Side-chain changes in a nanobody against a TRAM domain-containing protein

The target was a TRAM domain-containing protein from unclassified Armatimonadota.

Target sequence: MNYNRGDEIEVIIDRDGLGADQGVGHLPDETMVIIVGAGGKVGCSVKARITAVEKTSLGASVVANASA

Starting nanobody, numbered sequentially along the chain: ELQLVESGGGLVQAGGSLTVSCAASGFPISTYNMGWSRQAPGKERELVAAIDVRGLTRYADTVKGRFTISRDNAKNTLYLQMNSLKPEDTAMYYCAAAKYTDKWLHEENYKYWGQGTQVTVSG

In silico complex, binder last:
């Protein structure tokens, strides 16, 4: 429910992000997450560590780095 | 040159429905993240619905299930269908556009704004 910087997550990539090396996925509560290092991995499950969480009027905006 | 013009606002009874529209000119809305913000008297403007360049939508919890954002790329027009309206939805509703970015949930990234259309819900 709450997401914190440093948390490790595993997310299926729904689509490529607008940046070259980015994937976009969603957490179980449909929070959008942008994963740096996950470009070209649509359909794959990617482990990532959260680097930023911002609350917006439309819900949380989460950024994470892909893990090894 | 980029222009957004809202219309369709008005007075509506609580529980009623209303659609507001935003005609865009000078750019194709299909290439921008689009959104609707509102500002009630004495409150800060808040983004209540957004649609990204690929058609993914997000809503504020206060309107989720009642409001639907959509667009017609052929008419270059953005819509907000508002159902089950409440007095708390009374506000000036603004159409907004952001350059294509994955940060389309953040109102600060919306650089182009219309003049607004007033929606008043009486109960």

All structures and outcomes described here were computed rather than measured, and remain plausible but untested predictions.

The first variant changed the nanobody's arginine 54 to glycine in the CDR2 loop and leucine 105 to arginine in CDR3. Arg54 had lain against the target's like-charged Arg15 and hydrogen-bonded to the backbone of Asp16, while Leu105 had touched target Met32, Thr56 and Leu58. The modelled interaction got weaker. No reliable binding position emerged, so neither change could be judged from its contacts.

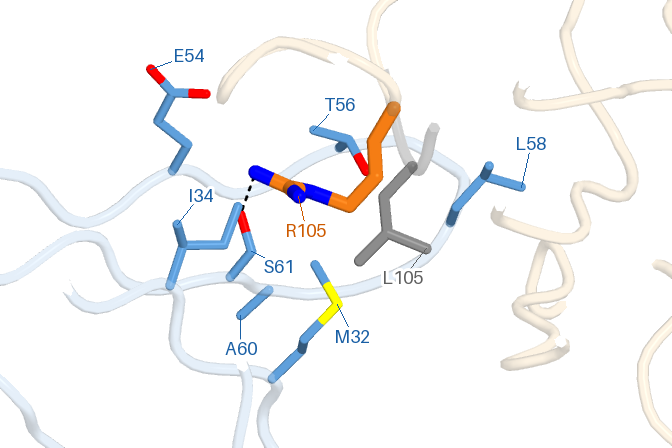
Leucine 105 to arginine near target Met32, Thr56 and Leu58, with the old side chain gray, the new one orange and target residues blue. Dashes in these pictures mark polar contacts in a single prediction; the text goes by what most predictions agree on, which may be fewer bonds.

Arginine 54 to glycine was then tried alone, removing the side chain beside target Arg15. The prediction was essentially unchanged, and the starting design was kept. Gly54 made no consistent contact with the target. Arg54 therefore seemed dispensable, and the earlier loss probably came from putting a long, charged arginine at 105 against a largely nonpolar patch.

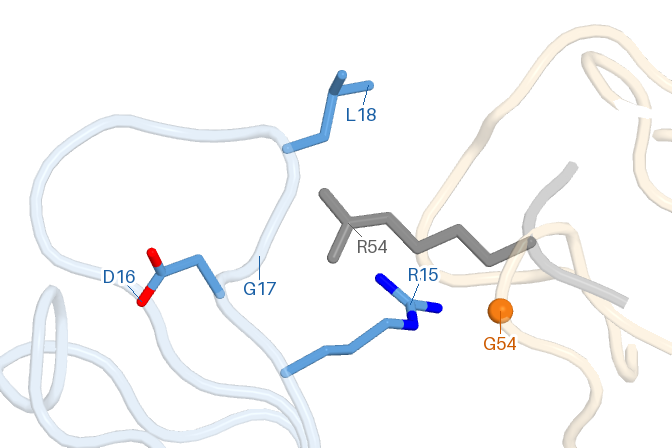
Arginine 54 to glycine beside target Arg15 and Asp16.

In CDR2, arginine 58 to tryptophan replaced a residue that had hydrogen-bonded to target His26 and rested on Leu58. The calculation disfavored it and could not place the nanobody with confidence. A bulky, rigid ring may have suited this site less than a flexible chain with a polar tip.

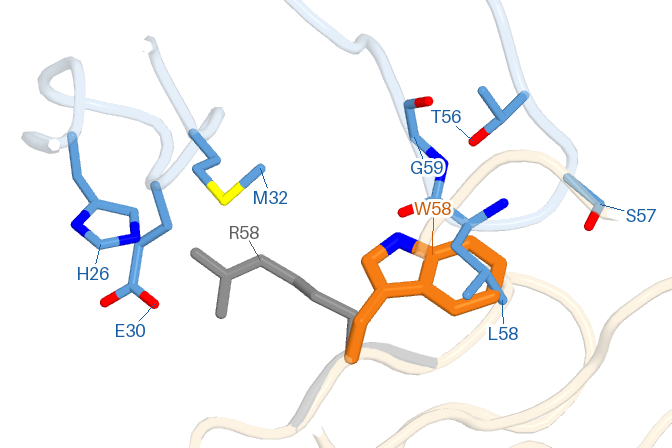
Arginine 58 to tryptophan, overlaid on the earlier design's pose, near target His26, Glu30 and Leu58.

The next variant combined arginine 58 to lysine with lysine 103 to tyrosine. Arg58 had contacted target His26 and Leu58, whereas Lys103, in CDR3, had no regular partner. The pair brought a predicted gain and became the best design so far. Lys58 stayed against Leu58 and hydrogen-bonded to the backbone of target Glu30, and Tyr103 met target Ile34, although the nanobody's Leu105 lost touch with Met32. Either the new hydrogen bond or the ring covering a nonpolar side chain could have helped.

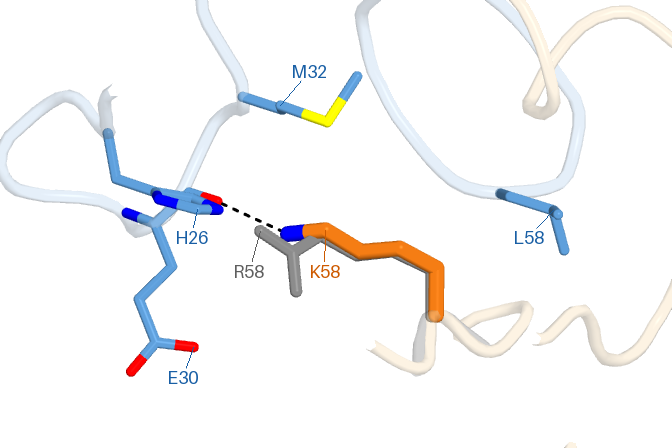
Arginine 58 to lysine near target His26, Glu30 and Leu58.

Tyrosine 100 to arginine altered a CDR3 residue lying against target Leu18. The modelled interaction got stronger, and the change was carried forward. Arg100 lay against the same leucine, so the contacts did not explain the gain.

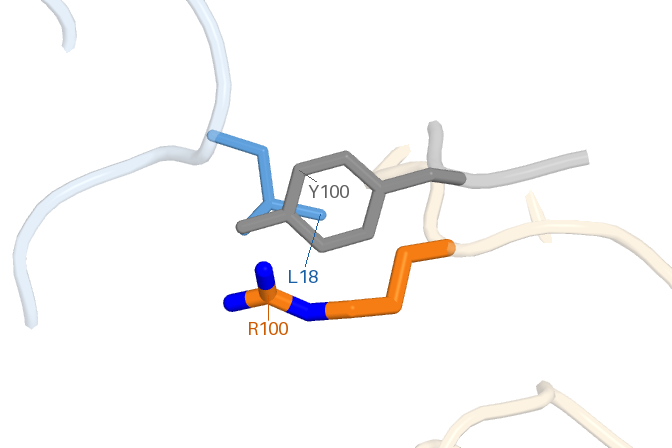
Tyrosine 100 to arginine beside target Leu18.

Leucine 105 to tyrosine followed, at a position now touching target Thr56 and Leu58. A large predicted loss resulted. Tyr105 kept those neighbors and also reached target Met32, Gly59 and Ala60, but the nanobody's Trp104 came away from Met32 and its His106 from Thr56. The larger ring apparently made its contacts at the expense of the surrounding loop.

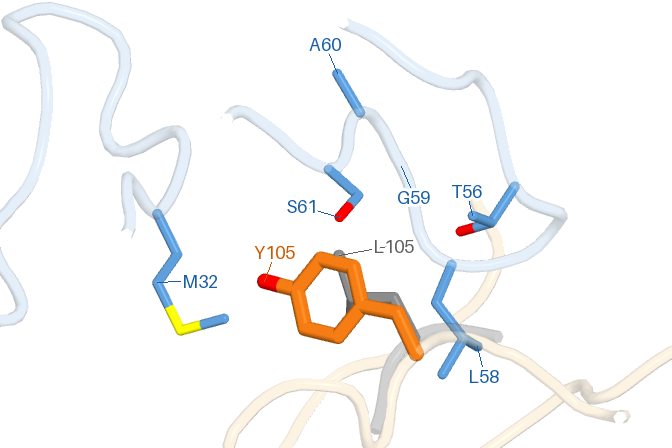
Leucine 105 to tyrosine among target Met32, Thr56, Leu58, Gly59 and Ala60.

Aspartate 102 to alanine shortened a CDR3 residue that had formed a salt bridge with target Arg15, hydrogen-bonded to the Leu18 backbone and nestled against Leu18 and Ile34. This was strongly disfavored by the calculation. The model settled on no clear arrangement, plausibly because a methyl group could supply neither the charge nor the hydrogen bonding of a carboxylate.

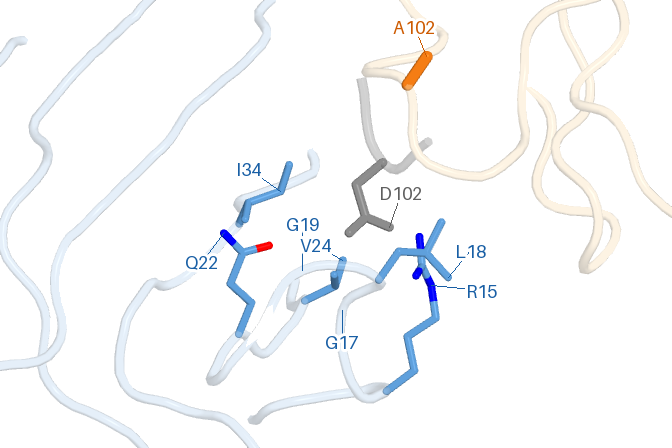
Aspartate 102 to alanine, overlaid on the earlier design's pose, near target Arg15, Leu18 and Ile34.

Aspartate 52 to serine was paired with leucine 105 to valine. Asp52, in CDR2, had made its own salt bridge to target Arg15, and Leu105 had leaned on target Thr56 and Leu58. The modelled interaction got much weaker, with no dependable structure for the complex. Lost charge pairing, the shorter reach of valine, or both may have been responsible.

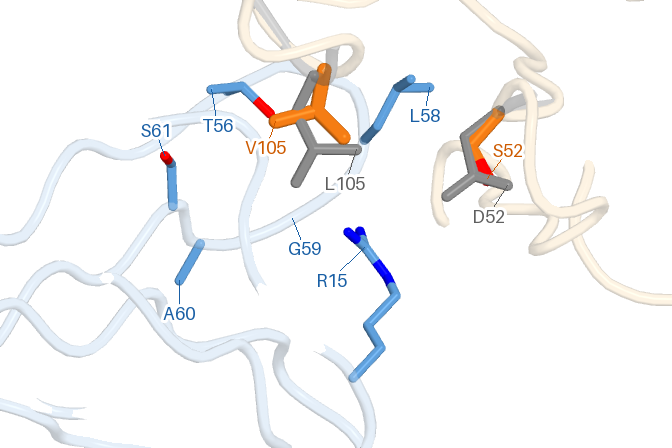
Leucine 105 to valine and aspartate 52 to serine, overlaid on the earlier design's pose, near target Arg15, Thr56 and Leu58.

Histidine 106 to asparagine changed a CDR3 residue that had sat against target Glu54, Thr56 and Ser61, with a hydrogen bond to the serine. The predicted loss was large, and the nanobody's placement became uncertain. Asparagine can also form hydrogen bonds, which suggested that the histidine ring's shape and reach mattered.

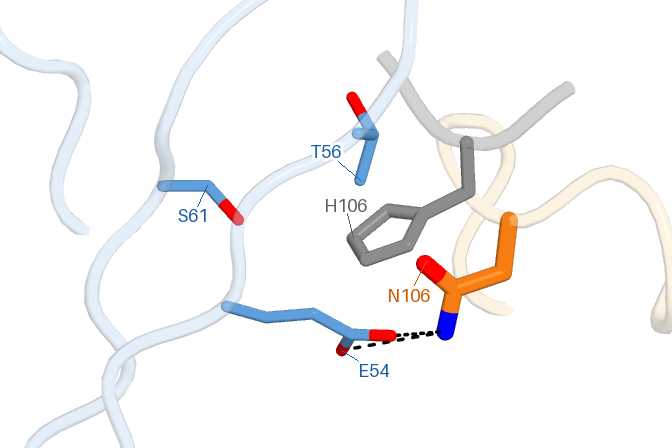
Histidine 106 to asparagine beside target Glu54, Thr56 and Ser61.

Another variant changed lysine 58 to arginine and tyrosine 103 to arginine. Lys58 had engaged the target's Glu30 backbone and Leu58, and Tyr103 had covered target Ile34 and, in this comparison, Val63. The calculation disfavored the pair. Arg58 reproduced the lysine's contacts, while Arg103 traded nonpolar packing for a salt bridge to target Glu54. That trade seemed the likelier cause, though it was not tried alone.

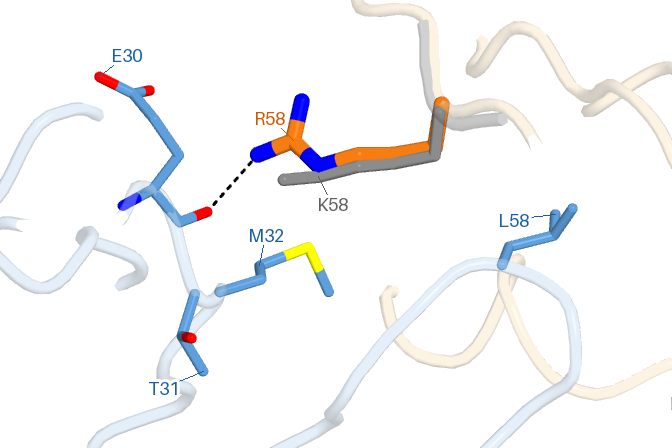
Lysine 58 to arginine near target Glu30 and Leu58.

Aspartate 52 to glutamate and aspartate 102 to asparagine together altered both salt-bridge partners of target Arg15. The result was a predicted loss. Glu52 kept its bridge, while Asn102 lost its own but held on to target Leu18 and Ile34 and added a hydrogen bond to Gln22. Contacts also shifted at the nanobody's Val53, Arg54 and Leu105. The added contacts probably could not make up for the missing charge at 102, although the longer glutamate may also have had a cost.

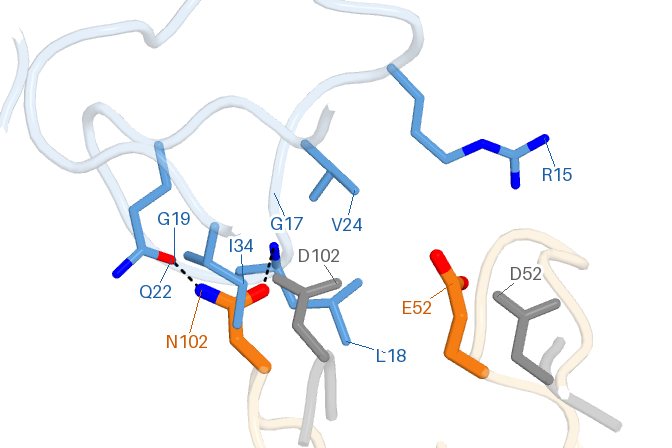
Aspartate 102 to asparagine and aspartate 52 to glutamate around target Arg15, Leu18, Gln22 and Ile34.

Next came aspartate 102 to leucine with histidine 106 to phenylalanine, replacing the polar partners of target Arg15 and Ser61, respectively. The modelled interaction became far weaker. No trustworthy pose was found, suggesting that roughly similar shapes were not enough without the polar groups, though the two effects could not be separated.

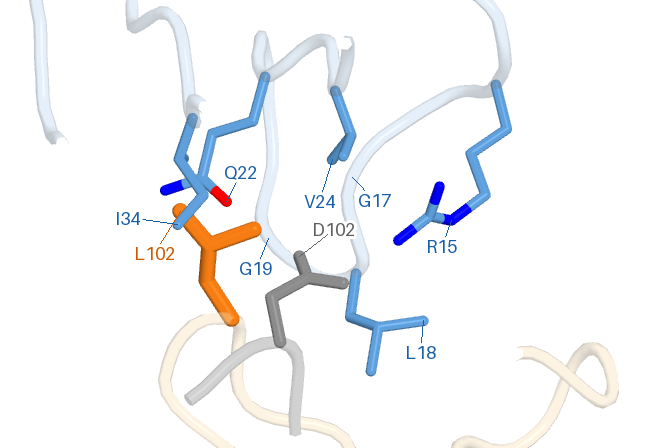
Aspartate 102 to leucine near target Arg15, Leu18 and Ile34.

Arginine 54 to aspartate was combined with leucine 105 to isoleucine. Arg54 had still been pressed against target Arg15, and Leu105 against target Thr56 and Leu58. The calculation favored this variant, making it the best design so far. Asp54 only grazed Arg15, while Ile105 kept the leucine's contacts and added target Ser61. Relief of charge repulsion or a closer fit at 105 might explain the gain, but removing Arg54 had not helped earlier, and neither change was isolated.

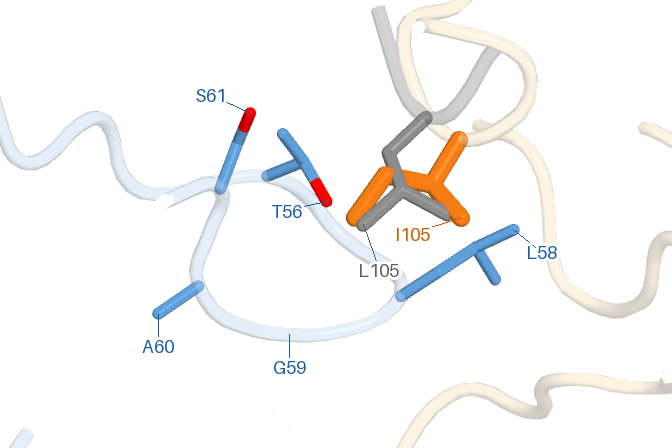
Leucine 105 to isoleucine against target Thr56, Leu58 and Ser61.

Isoleucine 105 to tryptophan and histidine 106 to asparagine changed neighbors that between them had covered target Glu54, Thr56, Leu58 and Ser61. A large predicted loss followed, and the binding geometry was left unresolved. Asparagine alone had already been strongly disfavored, so the tryptophan's share was unknown.

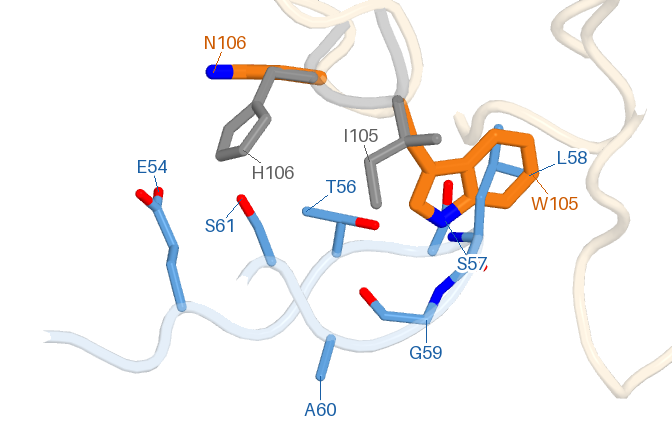
Isoleucine 105 to tryptophan and histidine 106 to asparagine, overlaid on the earlier design's pose, near target Glu54, Thr56, Leu58 and Ser61.

Tyrosine 103 to phenylalanine removed the hydroxyl from the ring resting on target Ile34. The modelled interaction stayed about level, and tyrosine was retained. Phe103 touched target Ile34 and Val63, implying that the hydroxyl added little to the ring's nonpolar contact.

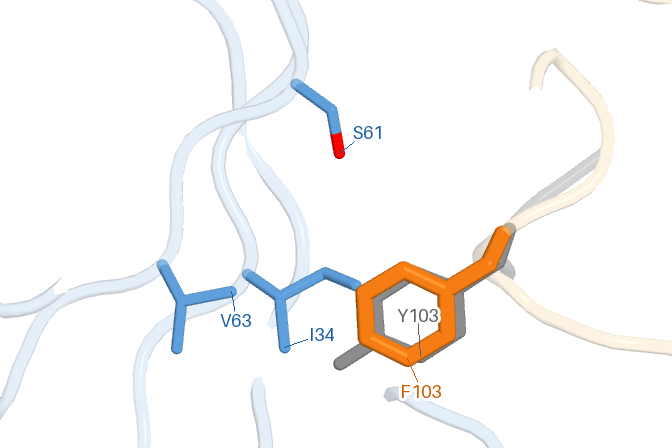
Tyrosine 103 to phenylalanine near target Ile34 and Val63.

Aspartate 102 to isoleucine replaced the residue that had paired with target Arg15, hydrogen-bonded to the Leu18 backbone and touched Gly17, Leu18 and Ile34. The calculation disfavored it heavily. Ile102 fitted against target Gly17, Val24 and Ile34, and the nanobody's Ile105 gained contact with Met32 and a backbone hydrogen bond to Thr56. The polar interactions at 102 were gone, however, and nonpolar packing appeared to be a poor substitute.

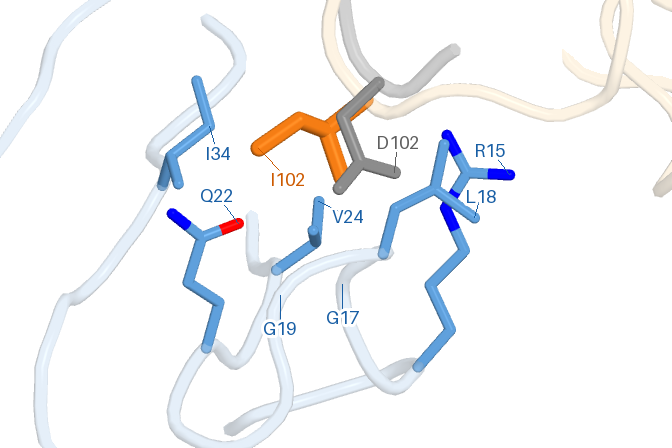
Aspartate 102 to isoleucine among target Arg15, Gly17, Val24 and Ile34.

Tyrosine 103 to valine was tried with isoleucine 105 to tyrosine. Tyr103 had contacted target Ile34, and Ile105 target Thr56, Leu58 and Ser61. The modelled interaction weakened greatly, and no convincing placement emerged. This agreed with the earlier result for tyrosine at 105, although losing the ring at 103 may have contributed.

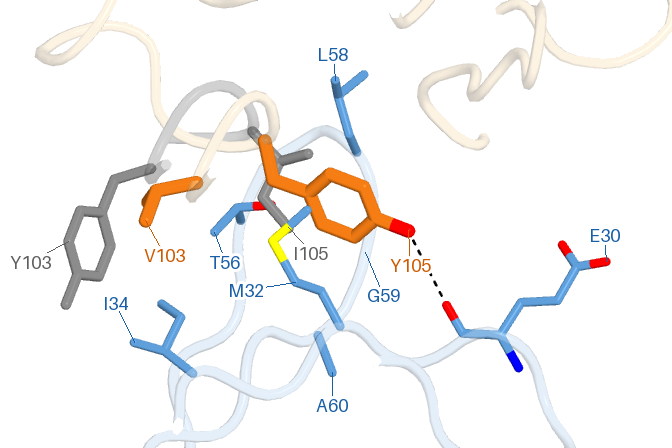
Isoleucine 105 to tyrosine and tyrosine 103 to valine near target Ile34, Thr56 and Leu58.

The best design overall carried arginine 54 to aspartate, arginine 58 to lysine, tyrosine 100 to arginine, lysine 103 to tyrosine and leucine 105 to isoleucine. It showed a large predicted gain over the start, with an interface modelled at moderate confidence.

Final sequence: ELQLVESGGGLVQAGGSLTVSCAASGFPISTYNMGWSRQAPGKERELVAAIDVDGLTKYADTVKGRFTISRDNAKNTLYLQMNSLKPEDTAMYYCAAAKRTDYWIHEENYKYWGQGTQVTVSG

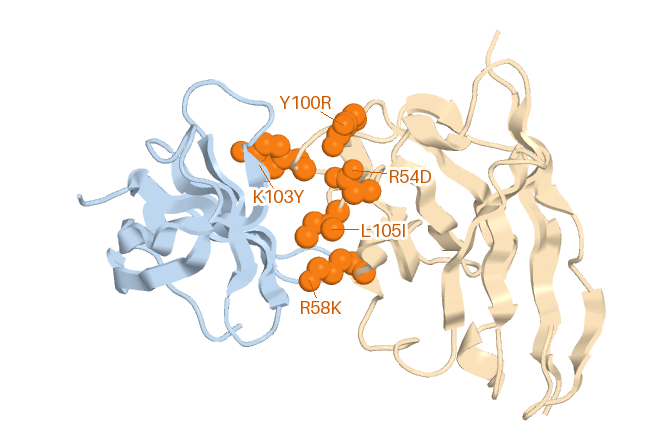
The whole final complex, with the target pale blue, the nanobody pale orange and side chains that differ from the start as orange spheres.

The predictions favored an interface carried mainly by CDR3, with aspartate at 102 meeting target Arg15 and the Leu18 backbone, and histidine at 106 meeting target Glu54, Thr56 and Ser61. Between them, favored designs had an aromatic ring at 103 over target Ile34 and a medium-sized aliphatic side chain at 105 against target Thr56 and Leu58. Arginine was preferred to tyrosine at 100, despite ending up near target Arg15. Outside CDR3, a flexible lysine at 58 reached the target's Glu30 backbone, the unvaried framework residue Leu47 contacted target Ser57 and Leu58, and position 54 needed little contact. The calculations argued against removing the charge at 102, replacing His106, or placing tryptophan at 58 or tyrosine at 105, and less directly against arginine at 103 or 105. Extra contacts brought no predicted gain when they disturbed the interactions at 102 or 106.